Engineer: A lysine at the end of a helix stands out in this site, with both antibody chains reaching for it. The target is a Flavobacteriaceae protein containing a methylated-DNA-[protein]-cysteine S-methyltransferase DNA binding domain.

Target sequence: MKSPKIVAVPEKMQKYYGTGSMLHPEIGMVEEAIALVPFGKVITIDTLARALAQTYGADVTCPLRIGNHLKRLSKTASQLPFWRVVRTDGYLIKFDNWEYWATVLAKEGFVLKFTKSNQVKVGMQSHQLFQFSIGGADH

Starting antibody Fv, heavy chain (HC) and light chain (LC): VH: EVKLVESGGGLVKPGGSLKLSCAASGFPFEHYIMSWVRQTADKRLEWVASILGESIPLYSGSVKGRFTISRDIARNILYLQMSSLRSEDTAMYYCARVEPGVFGFAYWGQGTLVTVSA VL: DVVVTQTPLSLPVSLGDQASISCRSSQSLVDADGDSLLEWYLQKPGQSPKLLIYKASNRASGVPDRFSGSGSGTDFTLKISRVEAEDLGVYYCFQDKHLPHTFGGGTKLEIK

Modelled complex:
């Protein structure tokens, strides 16, 4: 496994992410994290990004790279639960074959709402949201 | 009590059309994936179609382009509009509810018979 | 399409016998959680099918413990430890991992 790449937040992105450090995650880091998301739970990209930043010692994680890695997993027929990652606003990520993944989430017990703009809001109660354990006794 | 009752079956000529209904009660209908499963005279079972919400249908290859699954959430009715019917569509058509977590069809109706014959 | 093959097609038994039915899938049915998405149904004469086993080995509600499912991946078995008259009918396996979802051809359990 390559060492994680941590860079300064690019100047053009600082208004969104601040001036600290940014993790550029490798796909293996995303794979390891999403493998922990069990049946019947989802995680938002925001929560996943914070967990990765925390784990690898950065202030933020590049969300574009997370999204690209998830899209790659969806195209390679990965068995890792990339469909259990949702947008920060709670909408289904539109992978290829997204309609199939909507039915998979419904089978896992999520109530789905369909909008006129062809988007799917994933209804989530607090017990359906995955949170990573803070390592050791404390982080 | 979960209850599923199919209707609308009958005798139809090849190339004809028929619309099946399934009246559902005893559960929050809109939250469940609903399916049609058919059984031919030789007792073979075939998944025909499923629907999530009002806008995500899935079809078997044998019926895609000819059948339309839909539902009226306000009235708790599942539909199967069948067009361009063929003799091989002759079957008992069952309405079934997909169970979250289990993934199986735990609740079935009693079926409605469709016969496609010249 | 994923092909699901049942054997035997007909299984004559005496009451009280053990019965064993096999189901083989042309592709793995294992999901991300390690569960195999295979179900068993029984259709008694004149009735709709009834779910017996889900995720290869879990009995559905109300199913007697003489029914057991086993196997993983591509090879699955349904066992009935002591056949009773109410167990007669046609058994189907069903894969719910791949689209289109597919049934096995059925196994008729009948008296010798």
């Amino acid at each position: 496994m390559k060492s994680p790449k941590i860079v300064a937040v690019p100047e053009k992105m600082q208004k969104y992410y601040g001036t600290g450090s940014m993790l550029h995650p490798e796909i293996g880091m995303v794979e390891e994290a999403i493998a922990l998301v069990p049946f019947g739970k989802v995680i938002t990209i925001d929560t996943l990004a914070r967990a990765l930043a925390q784990t690898y010692g950065a202030d933020v994680t590049c969300p574009l790279r997370i999204g690209n890695h998830l899209k790659r997993l969806s195209k390679t027929a990965s068995q890792l639960p990339f469909w259990r990652v949702v947008r920060t606003d709670g909408y289904l990520i539109k992978f290829d074959n997204w309609e199939y993944w909507a039915t998979v989430l419904a089978k896992e017990g999520f109530v789905l709402k369909f909008t006129k703009s062809n988007q799917v809001k994933v209804g989530m109660q607090s017990h359906q949201l995955f949170q990573f354990s803070i390592g050791g006794a404390d982080h | 009590e979960v209850k599923l009752v199919e209707s609308g079956g009958g005798l139809v000529k090849p190339g004809g059309s028929l619309k099946l209904s399934c009246a559902a009660s005893g559960f929050p209908f809109e939250h469940y994936i609903m399916s049609w499963v058919r059984q031919t005279a030789d007792k073979r079972l075939e998944w025909v179609a499923s629907i999530l919400g009002e806008s995500i249908p899935l079809y078997s290859g044998s019926v895609k382009g000819r059948f339309t699954i839909s539902r009226d959430i306000a009235r708790n009715i599942l539909y199967l509009q069948m067009s361009s019917l063929r003799s091989e569509d002759t079957a008992m058509y069952y309405c079934a509810r997909v169970e979250p977590g289990v993934f199986g069809f735990a609740y079935w109706g009693q079926g409605t018979l469709v016969t496609v014959s010249a | 399409d994923v092909v699901v093959t049942q054997t035997p097609l007909s299984l004559p038994v005496s009451l009280g016998d053990q019965a064993s039915i096999s189901c083989r899938s042309s592709q793995s049915l294992v999901d991300a959680d390690g569960d195999s998405l295979l179900e068993w149904y029984l259709q008694k004469p004149g009735q709709s099918p009834k779910l017996l086993i889900y995720k290869a080995s879990n009995r559905a509600s109300g199913v007697p413990d003489r029914f057991s499912g086993s196997g993983s991946g591509t090879d699955f078995t349904l066992k009935i430890s002591r056949v009773e008259a109410e167990d007669l009918g046609v058994y189907y396996c069903f894969q719910d991992k791949h689209l289109p979802h597919t049934f096995g051809g059925g196994t008729k359990l009948e008296i010798k």

Analyst: That is the target's Lys107, which forms a salt bridge with LC Asp96 and lies against HC Phe103. Numbering is sequential along each chain, and residues without HC or LC belong to the target. All structures and binding effects here are computed, not measured in a laboratory.

Engineer: Is the LC p.Ala32Gly variant better, worse or the same as the starting sequence?

Analyst: Far worse, by prediction. LC Ala32 in CDR-L1 rests against Trp83, and the variant has no reliable binding pose. Glycine probably costs both that methyl contact and some loop rigidity.

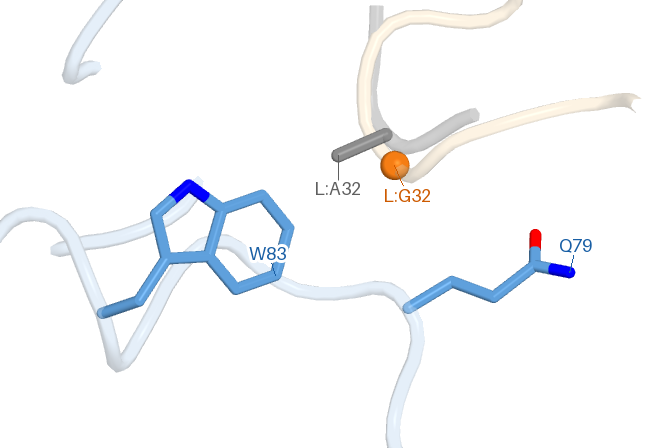
LC p.Ala32Gly near Gln79 and Trp83, with the old side chain gray, the new one orange and target residues blue. Each close-up shows one of several predicted models, with close polar atoms joined by dashes; the description keeps to bonds found in a majority of the models.

Engineer: HC p.Leu52Tyr + HC p.Gly101Tyr: good idea or bad?

Analyst: Good idea; predicted affinity rises. In CDR-H2, HC Leu52 touches Ala102, Thr103, Ala106 and Phe114. Tyrosine keeps Ala106 and reaches Leu112, hydrogen bonding to its backbone. In CDR-H3, HC Tyr101 retains glycine's backbone hydrogen bond with Lys107 and adds contact with Phe39, Glu108 and Gly109. Either ring could explain the gain. This becomes the parent sequence, the one to beat.

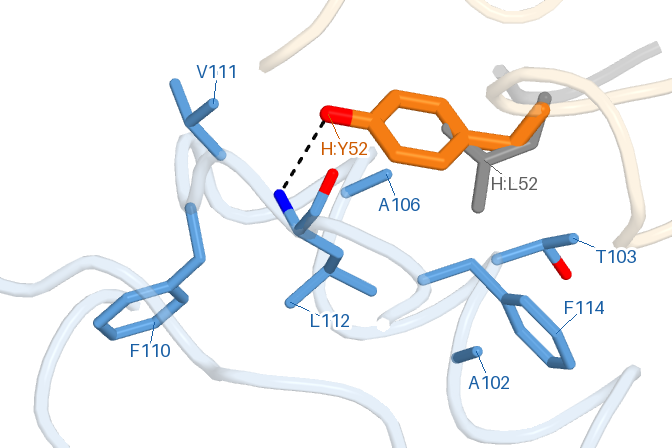
HC p.Leu52Tyr with Ala102, Thr103, Ala106, Leu112 and Phe114.

Engineer: Does LC p.Leu99Thr increase binding, decrease it or leave it unchanged?

Analyst: It sharply decreases predicted binding. LC Leu99 in CDR-L3 leans on Tyr100, and with threonine no convincing complex emerges. A shorter, more polar side chain probably covers that ring poorly.

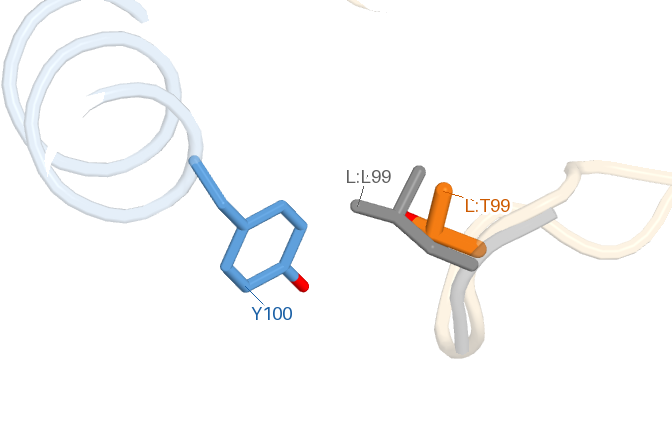
LC p.Leu99Thr beside Tyr100.

Engineer: Following HC p.Ile33Val + HC p.Pro100Arg + LC p.Val30Leu + LC p.Asp96Glu, how does the antibody compare with the parent sequence?

Analyst: It is predicted to bind better. HC Pro100 in CDR-H3 only grazes Ala106 and Lys107, whereas arginine lies against Gly109 and hydrogen bonds to its backbone. LC Leu30 turns a marginal contact with Gln79 into a hydrogen bond through its own backbone. LC Glu96 preserves the Lys107 salt bridge, while HC Val33 in CDR-H1 keeps Thr103 but gives up Ala106 and Lys107. The new hydrogen bonds may help, though no mutation can be singled out. All four enter the parent sequence.

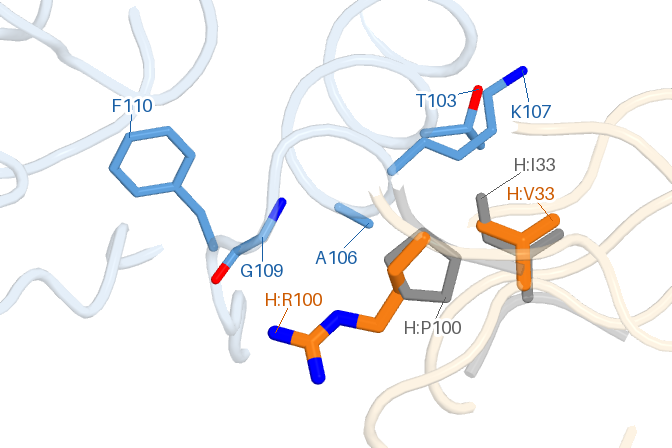
HC p.Ile33Val + HC p.Pro100Arg with Thr103, Ala106, Lys107 and Gly109.

Engineer: Is HC p.Arg100Trp a favourable change?

Analyst: No, strongly unfavourable in the prediction, with no dependable pose. HC Arg100 offers the Gly109 backbone a hydrogen bond donor on a flexible arm. A bulky, rigid indole may not fit there.

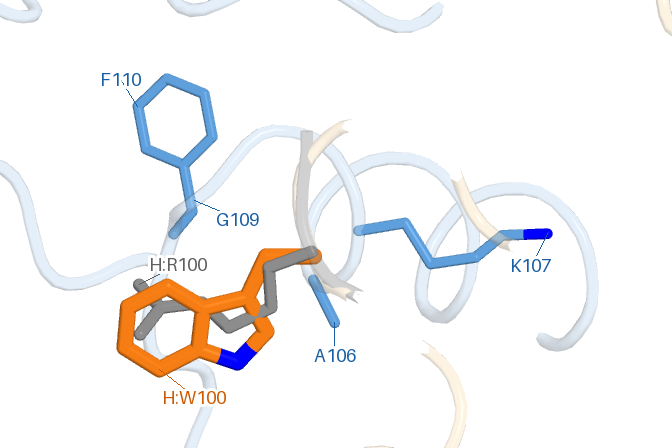
HC p.Arg100Trp overlaid on the earlier design's pose, near Ala106, Lys107, Gly109 and Phe110.

Engineer: Is HC p.Ser55Asp + HC p.Phe103Val + LC p.Leu30Ala + LC p.His101Arg better, worse or the same?

Analyst: Much worse, as modelled, and the antibody cannot be placed reliably. In the parent sequence, HC Phe103 in CDR-H3 contacts Phe39 and Lys107, and the LC Leu30 backbone bonds to Gln79. HC Ser55 and LC His101 merely brush Phe114 and Tyr100, respectively. Lost nonpolar surface or new charges beside aromatic rings could be responsible.

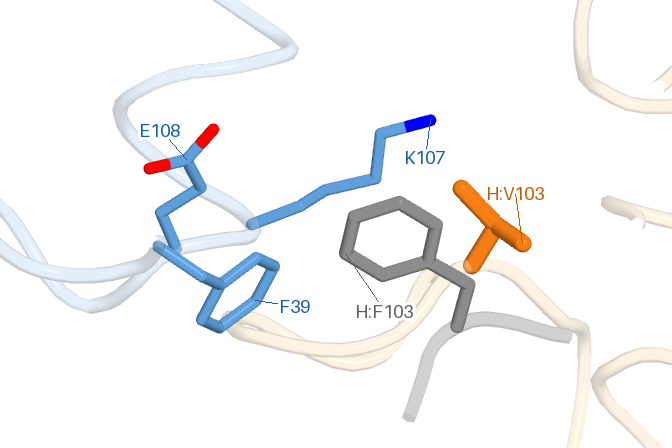
HC p.Phe103Val overlaid on the earlier design's pose, near Phe39, Lys107 and Glu108.

Engineer: Good idea or bad: HC p.Tyr101Val?

Analyst: Bad idea; predicted binding drops steeply. HC Tyr101 lies along Glu108 and Gly109, with a backbone hydrogen bond to Lys107, while valine yields no trustworthy pose. Glycine also makes that bond, so the missing ring is unlikely to be the whole story. Valine's branching next to the backbone may disturb the loop.

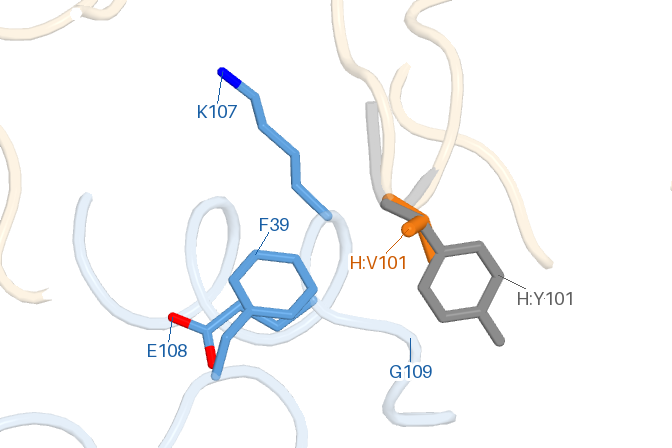
HC p.Tyr101Val with Phe39, Lys107, Glu108 and Gly109.

Engineer: How would you classify the effect of HC p.Phe103Lys on binding?

Analyst: Greatly decreased, according to the prediction, and the pose is uncertain. Lysine removes the ring that contacts Phe39 and Lys107, and probably brings an unwelcome positive charge close to Lys107.

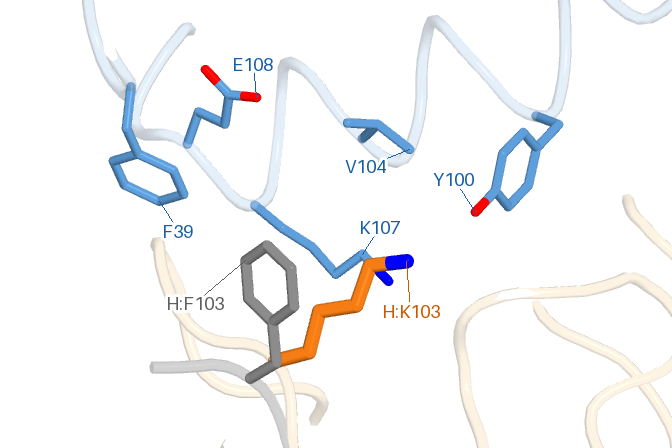
HC p.Phe103Lys overlaid on the earlier design's pose, near Phe39, Tyr100, Val104, Lys107 and Glu108.

Engineer: After HC p.Phe103Val alone, how does binding compare?

Analyst: It is expected to be weaker than in the parent sequence. Valine still touches Lys107 but loses Phe39, suggesting that a small hydrophobic group cannot span both. The earlier combination containing this mutation fares worse still, so its other changes probably add harm.

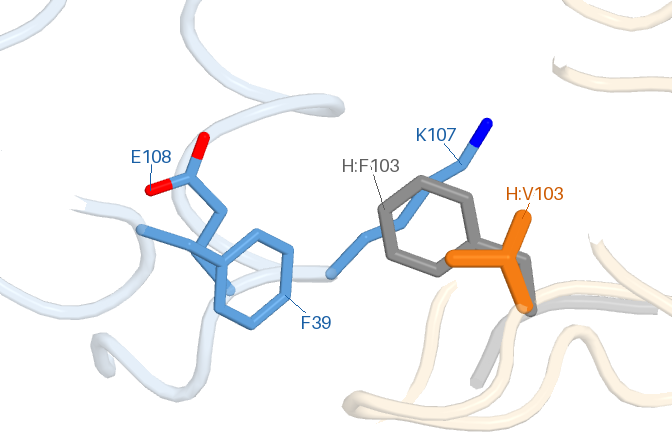
HC p.Phe103Val with Phe39, Lys107 and Glu108.

Engineer: Would LC p.Lys97Glu be favourable?

Analyst: No, it is computed to be highly unfavourable, leaving no credible complex. LC Lys97 in CDR-L3 hydrogen bonds to Gln79 and, through its backbone, to Tyr100. Glutamate cannot donate a side-chain hydrogen bond as lysine does, and a second acid beside LC Glu96 may unsettle the loop.

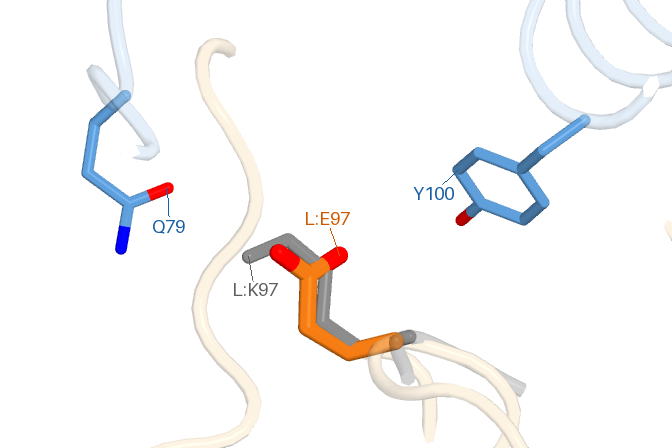
LC p.Lys97Glu overlaid on the earlier design's pose, near Gln79 and Tyr100.

Engineer: Is HC p.Tyr101Asp + LC p.Ala32Met better, worse or the same as the parent sequence?

Analyst: Predicted to be far worse, with the docking unresolved. Aspartate replaces the ring beside Glu108 with a potentially repulsive charge. Methionine may crowd Pro81 and Trp83, which LC Ala32 already touches. Either could account for the loss.

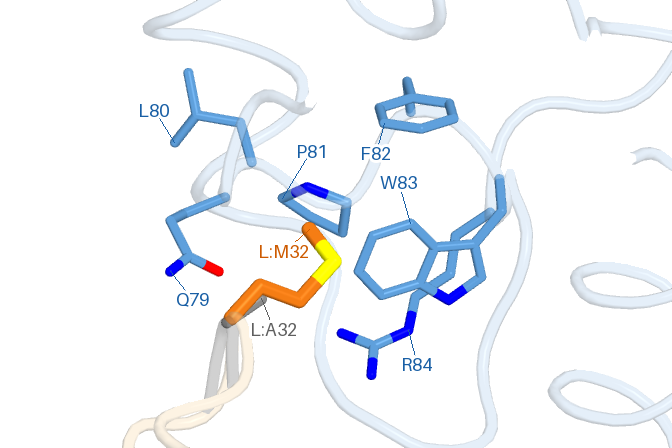
LC p.Ala32Met overlaid on the earlier design's pose, near Gln79, Pro81, Trp83 and Arg84.

Engineer: And HC p.Phe103Leu, good idea or bad?

Analyst: Bad idea; modelled affinity falls. Like valine, leucine keeps Lys107 and loses Phe39. Hydrophobicity alone seems insufficient, and the reach and flat face of phenylalanine probably matter.

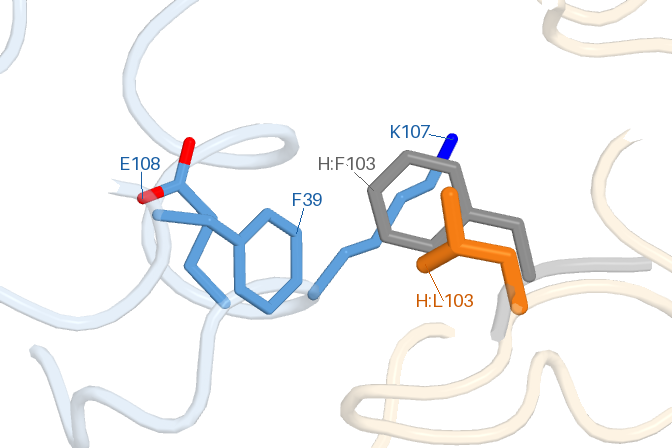
HC p.Phe103Leu with Phe39, Lys107 and Glu108.

Engineer: With LC p.Lys55Val, is binding increased, decreased or unchanged?

Analyst: Markedly decreased in the prediction, and no pose is well supported. LC Lys55 in CDR-L2 has only a glancing contact with Phe39, so the contacts do not explain a loss this large.

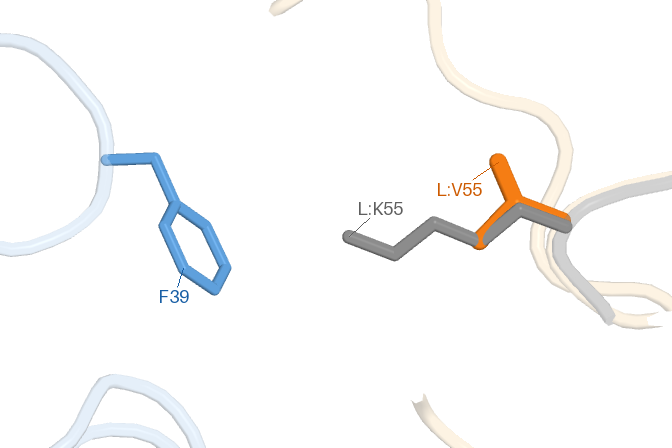
LC p.Lys55Val overlaid on the earlier design's pose, near Phe39.

Engineer: Following HC p.Tyr52Leu + HC p.Ser55Asn + HC p.Arg100Pro + HC p.Tyr101Gly, where does the antibody stand?

Analyst: It is predicted to bind far worse than the parent sequence. Three of these mutations restore starting residues. HC Leu52 returns to Ala102 and Thr103 but loses the Leu112 hydrogen bond, HC Pro100 loses the bond to Gly109, and HC Gly101 keeps only the backbone bond with Lys107.

The pose also shifts. HC Asn55 and HC Glu54 hydrogen bond to the backbones of Phe114 and Leu112, respectively, while HC Ile56 leaves Glu99 and Ala102. The new bonds apparently do not make up for the losses.

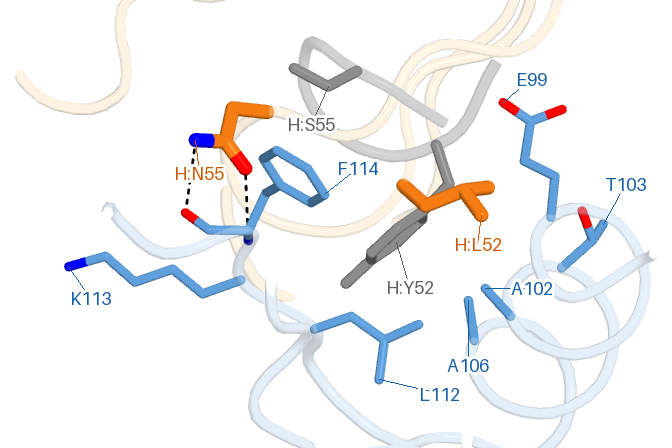
HC p.Tyr52Leu + HC p.Ser55Asn with Glu99, Ala102, Thr103, Ala106, Leu112 and Phe114.

Engineer: Is HC p.Leu58Met + HC p.Arg100Tyr + HC p.Tyr101Asp + LC p.Asp33Ser favourable?

Analyst: No, the prediction is very unfavourable and gives no settled arrangement. In the parent sequence, HC Leu58 covers Glu99, Tyr100 and Thr103, HC Arg100 bonds to Gly109, and HC Tyr101 lies beside Glu108. LC Asp33 touches Phe39 and forms a salt bridge with Arg84, which serine cannot do. With all these disturbed together, the cause is unclear.

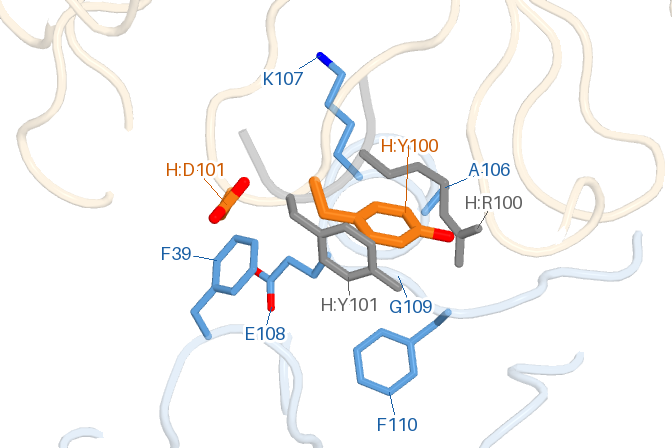
HC p.Arg100Tyr + HC p.Tyr101Asp with Phe39, Lys107, Glu108 and Gly109.

Engineer: Does HC p.Val33Thr + HC p.Tyr52Leu come out better, worse or the same?

Analyst: Much worse by computation, without a reliable pose. Threonine adds polarity where HC Val33 meets Thr103, and leucine lacks the hydroxyl to bond with the Leu112 backbone. Other designs dock with HC Leu52, so the threonine or the combination may be the obstacle.

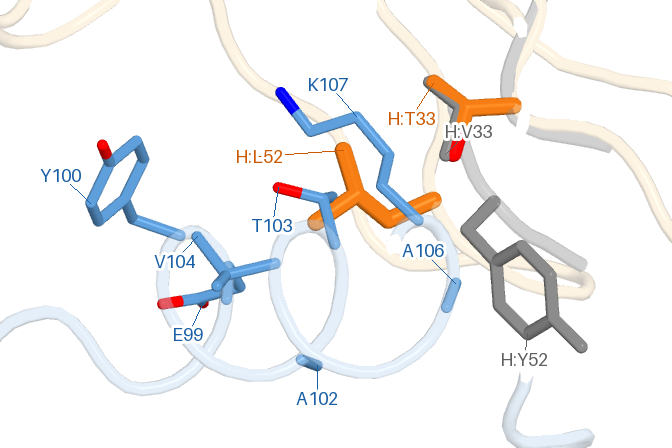
HC p.Val33Thr + HC p.Tyr52Leu overlaid on the earlier design's pose, near Ala102, Thr103, Ala106 and Lys107.

Engineer: LC p.His101Phe: good idea or bad?

Analyst: Good idea; predicted affinity rises. LC His101 in CDR-L3 hardly reaches Tyr100, whereas phenylalanine sits against it, alongside LC Leu99. A larger, less polar ring probably suits that aromatic surface. This mutation joins the parent sequence.

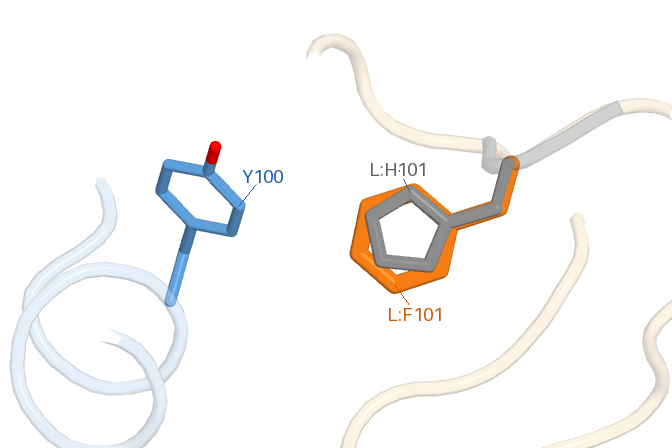
LC p.His101Phe beside Tyr100.

Engineer: Which design is best overall?

Analyst: That last variant, which has a confidently modelled interface and is predicted to bind far better than the start. It carries HC p.Ile33Val + HC p.Leu52Tyr + HC p.Pro100Arg + HC p.Gly101Tyr + LC p.Val30Leu + LC p.Asp96Glu + LC p.His101Phe.

Final sequence: VH: EVKLVESGGGLVKPGGSLKLSCAASGFPFEHYVMSWVRQTADKRLEWVASIYGESIPLYSGSVKGRFTISRDIARNILYLQMSSLRSEDTAMYYCARVERYVFGFAYWGQGTLVTVSA VL: DVVVTQTPLSLPVSLGDQASISCRSSQSLLDADGDSLLEWYLQKPGQSPKLLIYKASNRASGVPDRFSGSGSGTDFTLKISRVEAEDLGVYYCFQEKHLPFTFGGGTKLEIK

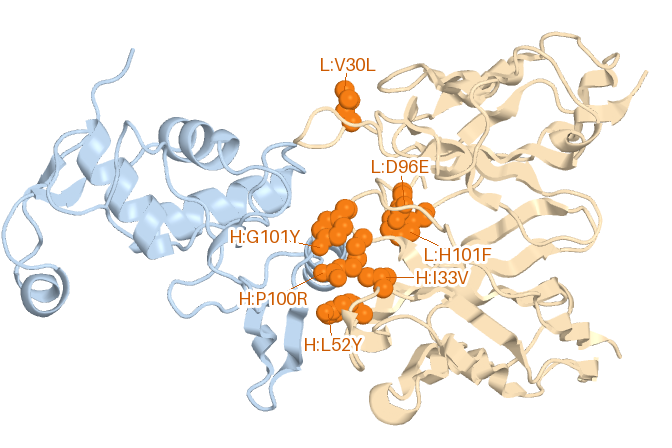
The whole final complex, with the target pale blue, the antibody pale orange and side chains that differ from the start as orange spheres.

Engineer: So what does this target want from a binder?

Analyst: The predictions favour surrounding Lys107 with an acid at LC 96, a backbone hydrogen bond from HC 101, and phenylalanine at HC 103, which also reaches Phe39. Tyr100 prefers nonpolar partners, namely LC Leu99 and LC Phe101, with HC Leu58 alongside.

Beyond the helix, the favoured designs hydrogen bond to the target's backbone, through HC Tyr52 at Leu112 and HC Arg100 at Gly109, and lay HC Tyr101 along Glu108, although these residues arrive in combinations. They also keep the small LC Ala32 against Trp83 and LC Asp33 paired with Arg84.

The predictions argue against smaller or charged residues at HC 103, tryptophan at HC 100, valine at HC 101, glycine at LC 32, threonine at LC 99 and charge reversal at LC 97. They also favour keeping LC Lys55, despite how little of the target it touches.